The target is the beta-lactamase hydrolase-like protein phosphatase-like domain-containing protein from Pseudomonadota.

Target sequence: MTALLELTDTLSMAGQIQPADVAQLAAAGYETIICNRPDDEEPHQPSMDSIEEACAEAGVTFVRYPVTALTFPGDDLAAMDDAMNSGKKTLAYCRSGARSTNLWVATLAGEERQAAAVRAQQLGIPLSFVMQLG

Starting minibinder: MSGERRRELIAYYRLARRASFKSKAVKEQIRAWVLGKQEVNEESIAHLEDLFNDMRIYIDEMERILKELS

This is the structural model for those sequences.
Amino acid sequence: MTALLELTDTLSMAGQIQPADVAQLAAAGYETIICNRPDDEEPHQPSMDSIEEACAEAGVTFVRYPVTALTFPGDDLAAMDDAMNSGKKTLAYCRSGARSTNLWVATLAGEERQAAAVRAQQLGIPLSFVMQLG
Amino acid sequence: MSGERRRELIAYYRLARRASFKSKAVKEQIRAWVLGKQEVNEESIAHLEDLFNDMRIYIDEMERILKELS
Repeated sequence: MTALLELTDTLSMAGQIQPADVAQLAAAGYETIICNRPDDEEPHQPSMDSIEEACAEAGVTFVRYPVTALTFPGDDLAAMDDAMNSGKKTLAYCRSGARSTNLWVATLAGEERQAAAVRAQQLGIPLSFVMQLG
Repeated sequence: MSGERRRELIAYYRLARRASFKSKAVKEQIRAWVLGKQEVNEESIAHLEDLFNDMRIYIDEMERILKELS
């Protein structure tokens, strides 16, 4: 299973997960899995449909919010704020975790955003998307 | 100039600006490796690969716009 990057007590990020990982995540208490990666970015990439099916079987909520370099931060950042910052145990994934982490920082403002940016830097995650926002 | 051409030039400018932040992040990543502030490992290499992929997306779109201007 892909390594998890803990950002808060309830929020972790990862690179691409597999359908088989979902049962382990559910057993670990994850209630929500968020996909920030569009389908077909790389050969042999599991589809969002396949992850969603595994989530349904495991009783995990699956949230689709794919972004690319052209579309970041997407058109409904409030939905990401709701999903990522709910307090439920949540995993967000993309290719490496970097897009998902940048989205999380973008959902926050003021001192909370600054603290989130520090956490991302501690984990070695480039904030190149957030820097585009200003 | 036409409104469509103006919108295309603004899009080109915004893509160039986005690409500049990716280039800056690449420089910062390489500097961190050189200074020993971050390890060269599978995770940091993947993040660098993401930056290159993002730049390729921006450059490809900029080239498409450039062809339409000519």

All structures and changes in binding described here were predicted by computation, and none was checked by experiment.

For p.Lys22Gly, the model predicted impaired binding to the target. In the starting design, Lys22 on the binder's first helix hydrogen-bonded to target Ser128 and lay against both that serine and Phe129. Glycine only grazed Ser128, having neither the amine for the bond nor the carbon chain for packing. Binder Arg18 picked up hydrogen bonds to the target backbone at Ala69 and Phe72, but these apparently did not compensate.

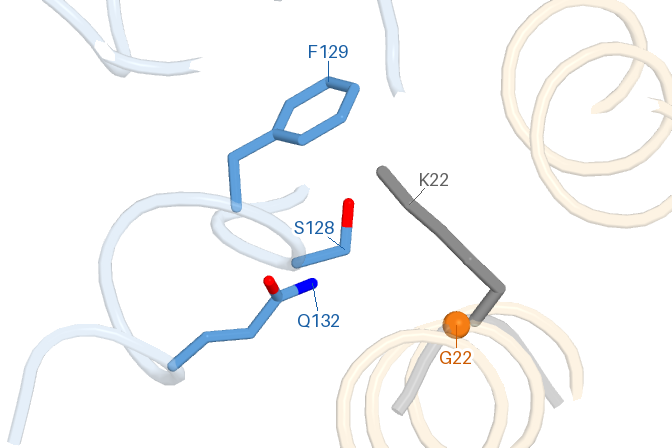
Binder p.Lys22Gly beside target Ser128, Phe129 and Gln132, with the old side chain in gray, the new residue in orange and the target's residues in blue. Each close-up shows one of several predicted models, with close polar atoms joined by dashes; the text goes by what most predictions agree on, which may be fewer bonds.

I'd call p.Leu51Pro a heavy loser for predicted binding. Leu51, in the binder's second helix, had rested against target Pro126, and the mutant could not be placed reliably on the target. Proline lacks the backbone NH that a helix needs, so it may have distorted this stretch as well as removing a nonpolar contact.

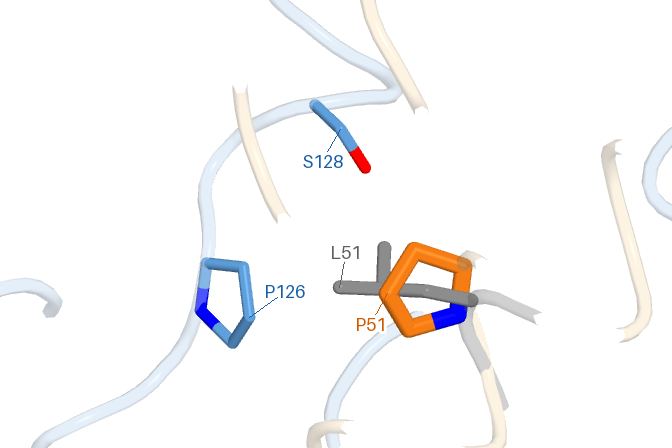
Binder p.Leu51Pro with target Pro126 and Ser128.

The mutant carrying p.Leu35Ser and p.His47Phe was expected to bind more strongly than the starting design, and it became the parent. Binder position 35, in the first helix, had no consistent target contact with either residue. On the second helix, His47 had hydrogen-bonded to target Ser96 and packed against Ser96, Ile125 and Pro126. Phenylalanine gave up the bond but extended the packing to target Ala98 and Gly124. A nonpolar ring plausibly suited this largely nonpolar patch, although the two substitutions were not tested separately.

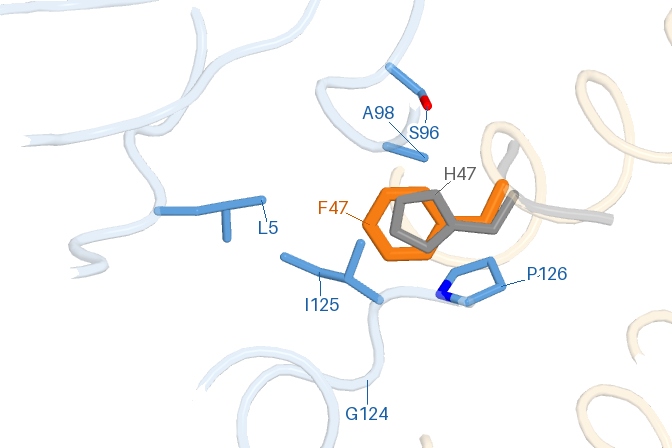
Binder p.His47Phe among target Leu5, Ser96, Ala98, Gly124, Ile125 and Pro126.

With p.Arg17Lys and p.Arg18Val in place, the binder was predicted to bind far worse. Both first-helix arginines had hydrogen-bonded to the target backbone, Arg17 at Gln132 and Arg18 at Leu70, and Arg18 also leaned on target Gln132. No dependable complex emerged for the mutant. Lysine keeps the charge without arginine's broad hydrogen-bonding group, and valine is short and nonpolar, so either could have been responsible.

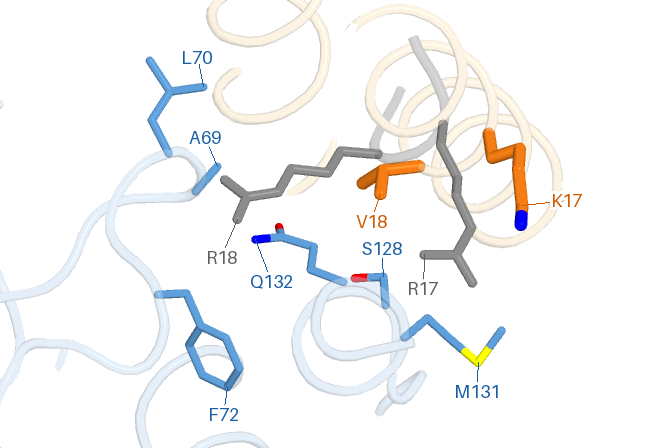
Binder p.Arg17Lys and p.Arg18Val with target residues including Leu70, Met131 and Gln132.

Substitution p.Tyr12Leu left the binder's modelled hold on the target tighter than the parent's, and it was carried forward. Neither residue at this first-helix position made lasting contact with the target. Elsewhere, the backbone of binder Arg18 regained a hydrogen bond to target Gln132, while binder Asp50 stopped packing against target Arg95. Those shifts offered no clear explanation. Leucine favors helices and might have steadied the binder's fold, but that is a guess.

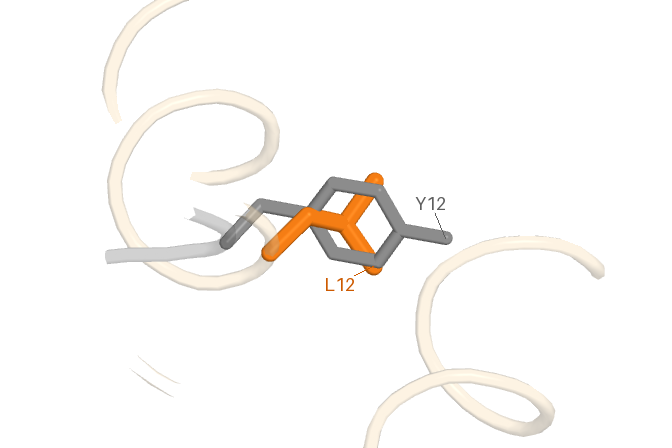
Binder p.Tyr12Leu, with no target residue near enough to be drawn.

When p.Lys22Gly was tried on this new parent, the model returned severely impaired binding. Binder Lys22 had still been bonding to target Ser128 and packing against Ser128 and Phe129, and without it the binder had no trustworthy placement. The substitutions accepted in between evidently had not made this lysine dispensable.

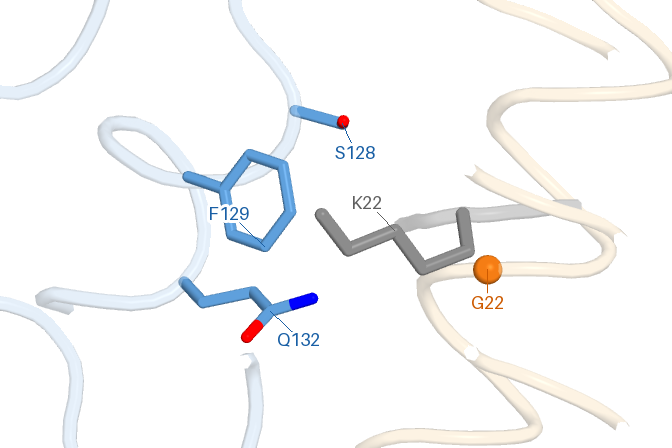
Binder p.Lys22Gly near target Ser128, Phe129 and Gln132.

I'd count p.Asp50Glu with p.Ile57Trp as a big loss for computed binding. On the parent's second helix, Asp50 formed a salt bridge with target Arg95 and a hydrogen bond with Ser96, while Ile57 sat against target Ala69 and Leu70. The mutant's binding geometry was too uncertain to read. Glutamate's extra carbon could have misplaced the charge, or tryptophan could have been too bulky.

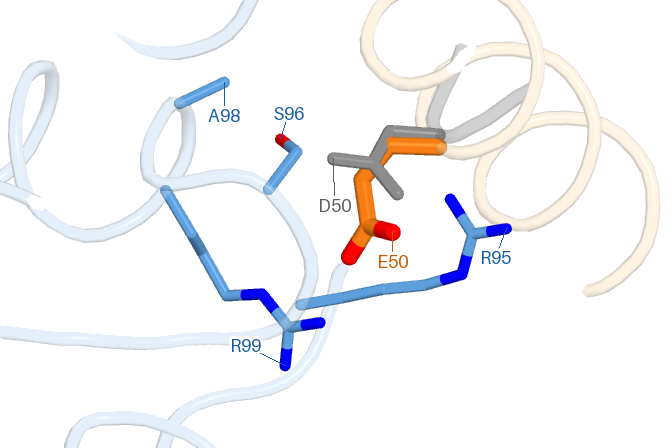
Binder p.Asp50Glu, overlaid on the parent's pose, with target Arg95, Ser96, Ala98 and Arg99.

The p.Phe47Ser mutant was predicted to show weaker binding than the parent. By this stage, binder Phe47 covered target Leu5, Ser96, Ala98, Gly124, Ile125 and Pro126, whereas serine just brushed Pro126. A small polar side chain presumably left most of that surface uncovered.

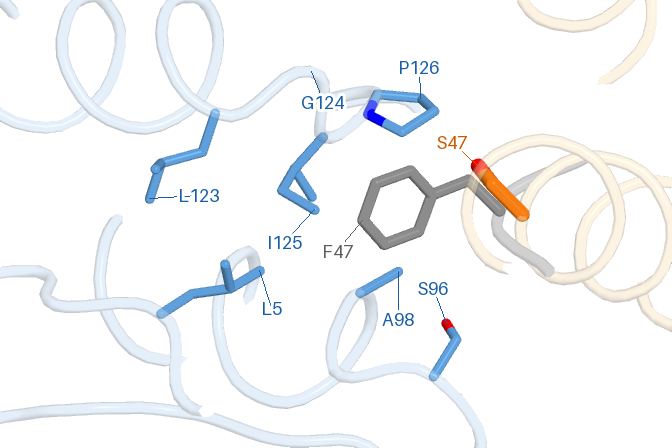
Binder p.Phe47Ser with target Leu5, Ser96, Ala98 and Leu123 through Pro126.

With p.Lys24Met and p.Asp54Tyr together, the binder was expected to bind much worse. Lys24 on its first helix had lain against target Met131, and Asp54 on its second against target Ala69 and Phe129. The mutant found no convincing position on the target. A tyrosine ring may have been too large for the space aspartate occupied, but the methionine could also have contributed.

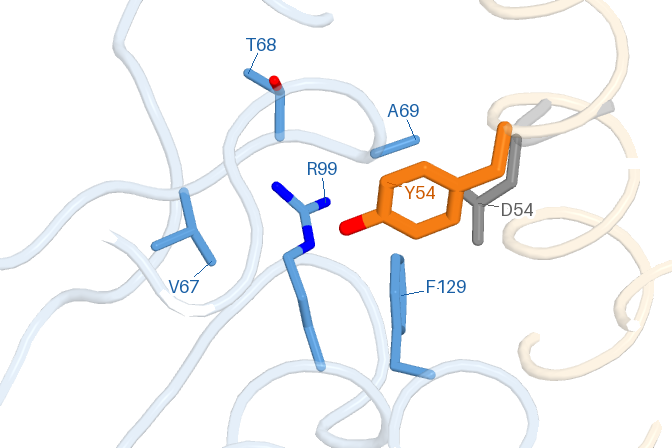
Binder p.Asp54Tyr, superimposed on the parent's pose, with target Val67, Thr68, Ala69, Arg99 and Phe129.

Substitution p.Glu49Ile left the predicted grip on the target looser. Glu49, on the binder's second helix, had formed a salt bridge with target Arg95, which isoleucine hardly reached. Since no other contacts changed, losing the charge pair was the simplest explanation.

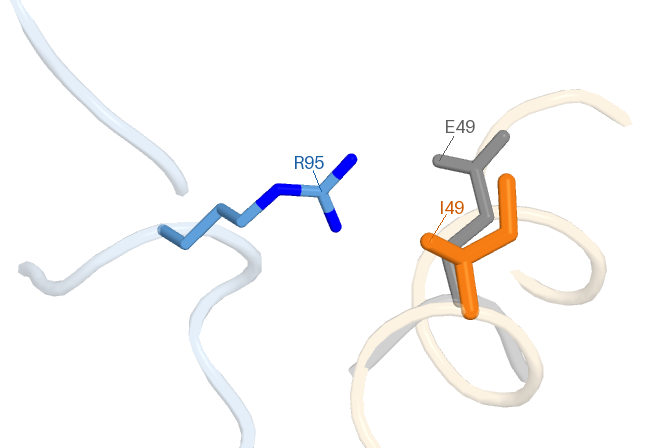
Binder p.Glu49Ile next to target Arg95.

For p.Ala25Ile plus p.Glu49Asp, the model reported greatly impaired binding. Ala25, on the binder's first helix, had only skimmed target Pro126 and Ser128, and isoleucine pressed against Ser128. Binder Asp49 kept the salt bridge to target Arg95 and packed against it, but sat near the like charge of target Glu42.

Binder Phe21 and Lys22 also gained contacts with target Ser128, while binder Arg17, Lys24 and Leu51 lost theirs with target Gln132, Met131 and Pro126, respectively. Charge repulsion, a shift caused by the larger isoleucine, or both could have outweighed the surviving salt bridge.

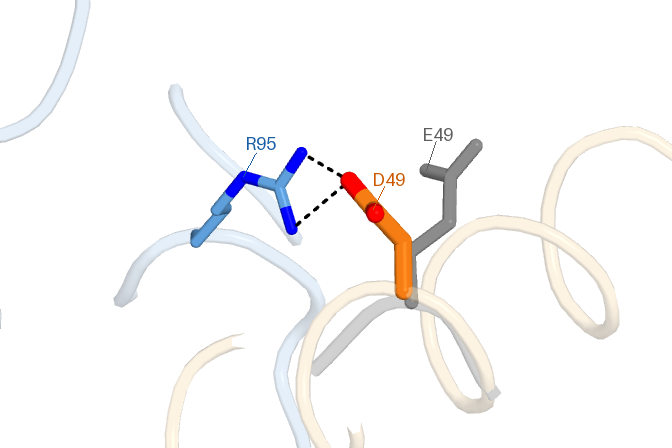
Binder p.Glu49Asp next to target Arg95.

I'd mark p.Phe47Ala down as a loser for modelled binding. Of the broad target patch under binder Phe47, alanine kept only Pro126, and Gln38 in the binder's loop lost its hydrogen bond to the backbone of target Gly124. Taken with the serine mutant, this suggested that position 47 needed bulk, and that being nonpolar was not enough.

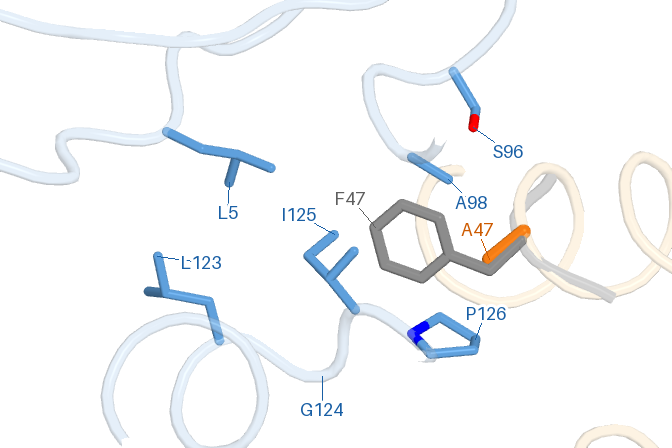
Binder p.Phe47Ala with target Leu5, Ser96, Ala98 and Leu123 through Pro126.

The mutant combining p.Lys22Arg and p.Glu49Lys was computed to bind far more weakly than the parent. Binder Arg22 still packed against target Ser128, but hydrogen-bonded to Gln132 instead and no longer touched Phe129. Binder Lys49 formed a salt bridge with target Glu42 in place of the one with Arg95, which it now met through packing and a backbone hydrogen bond.

Meanwhile, binder Asp50 came close to the negative charge of target Glu41, and binder Arg17, Arg18 and Phe21 each lost an interaction with target Gln132. The new pairings seemed to come at the expense of the wider interface, though neither substitution could be blamed alone.

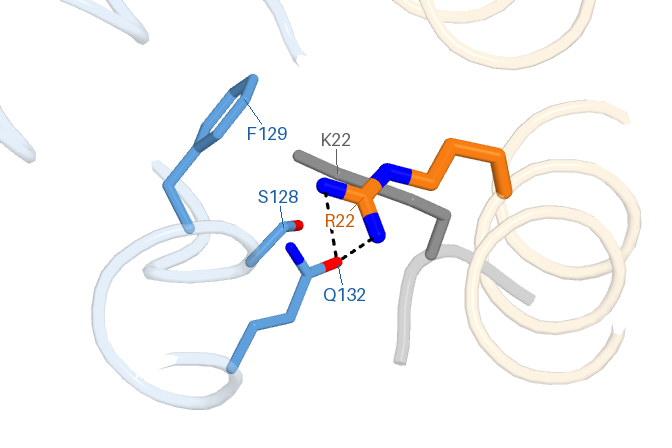
Binder p.Lys22Arg with target Ser128, Phe129 and Gln132.

With p.Glu43Gln in place, the binder was predicted to bind better, and this mutant became the parent. Glu43, on its second helix, had made only glancing contact with target Ala3, whereas glutamine settled against target Leu5. A neutral amide is easier to place beside a hydrophobic side chain than a charged carboxylate of similar size, which may explain the gain.

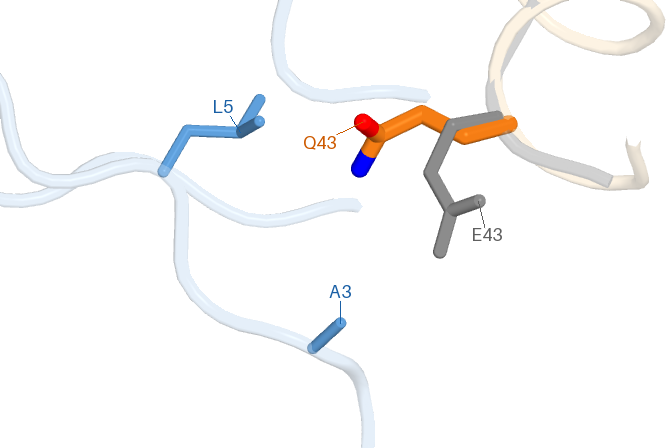
Binder p.Glu43Gln with target Ala3 and Leu5.

Substitution p.Lys22Val left the computed hold much looser than the parent's. Valine made no stable target contact, so the interactions with target Ser128 and Phe129 were gone. Binder Lys24 also came away from target Met131, binder Phe47 from target Leu5, and the backbone of binder Arg18 from target Gln132. Like glycine, valine probably lacked the reach and polar tip that served this site.

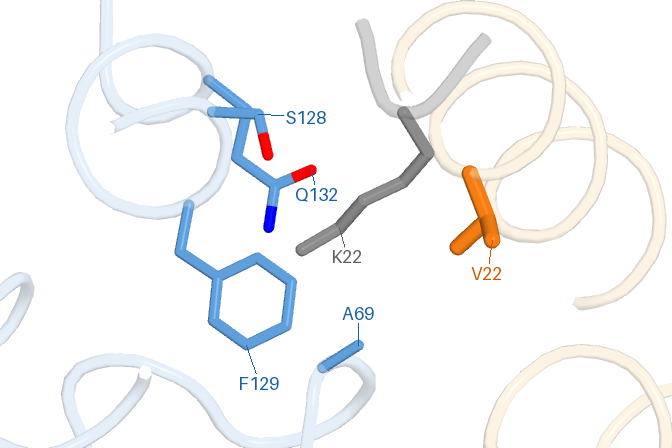
Binder p.Lys22Val with target Ala69, Ser128, Phe129 and Gln132.

For p.Met62Gln, the model showed essentially unaltered binding, and the parent was kept. Neither methionine nor glutamine at this position on the binder's second helix engaged the target consistently, which fitted the neutral result.

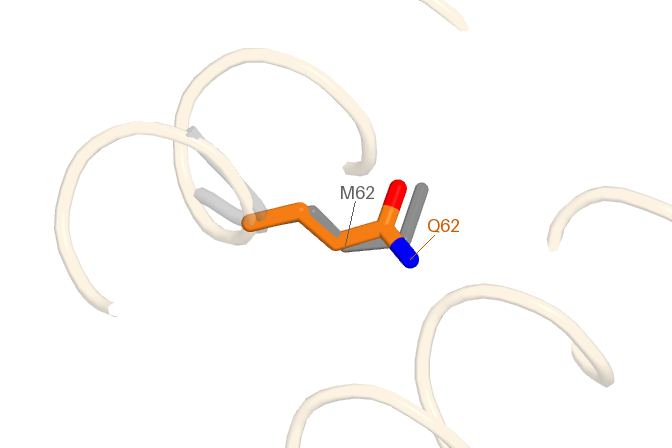
Binder p.Met62Gln, with no target residue close enough to show.

The best design carried p.Tyr12Leu, p.Leu35Ser, p.Glu43Gln and p.His47Phe. Its predicted binding was far better than that of the starting design, and its interface was modelled with confidence.

Final sequence: MSGERRRELIALYRLARRASFKSKAVKEQIRAWVSGKQEVNEQSIAFLEDLFNDMRIYIDEMERILKELS

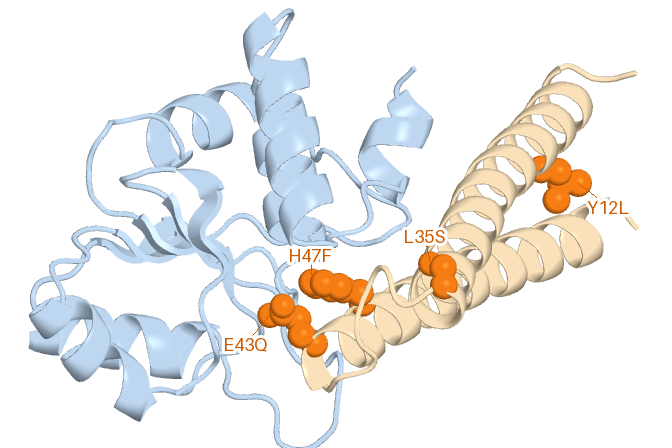
The whole final complex, with the target in pale blue, the binder in pale orange and the side chains that differ from the start as orange spheres.

Against this target, the predictions favored a large nonpolar ring at binder position 47, covering target Leu5, Ser96, Ala98 and Gly124 through Pro126, with neutral Gln43 alongside it. They preferred lysine at binder position 22 to reach target Ser128 and Phe129, and glutamate at 49 to pair with target Arg95. The best design also kept Asp50 against target Arg95 and Ser96, and Arg17 and Arg18 against the target backbone, although these were changed only in double mutants. Binder Phe21 and Lys24 covered target Met131, and binder Leu51 met target Pro126. Binder Asp54, Ile57, Tyr58 and Glu61 lined the target loop at Ala69 and Leu70, but none of those four was tested alone.

The predictions argued against small residues at binder positions 22 and 47, removing the charge at 49, and proline at helical position 51. More tentatively, because the evidence came from paired substitutions, they disfavored extra bulk at 25, 50, 54 and 57, and even conservative swaps among the charged interface residues.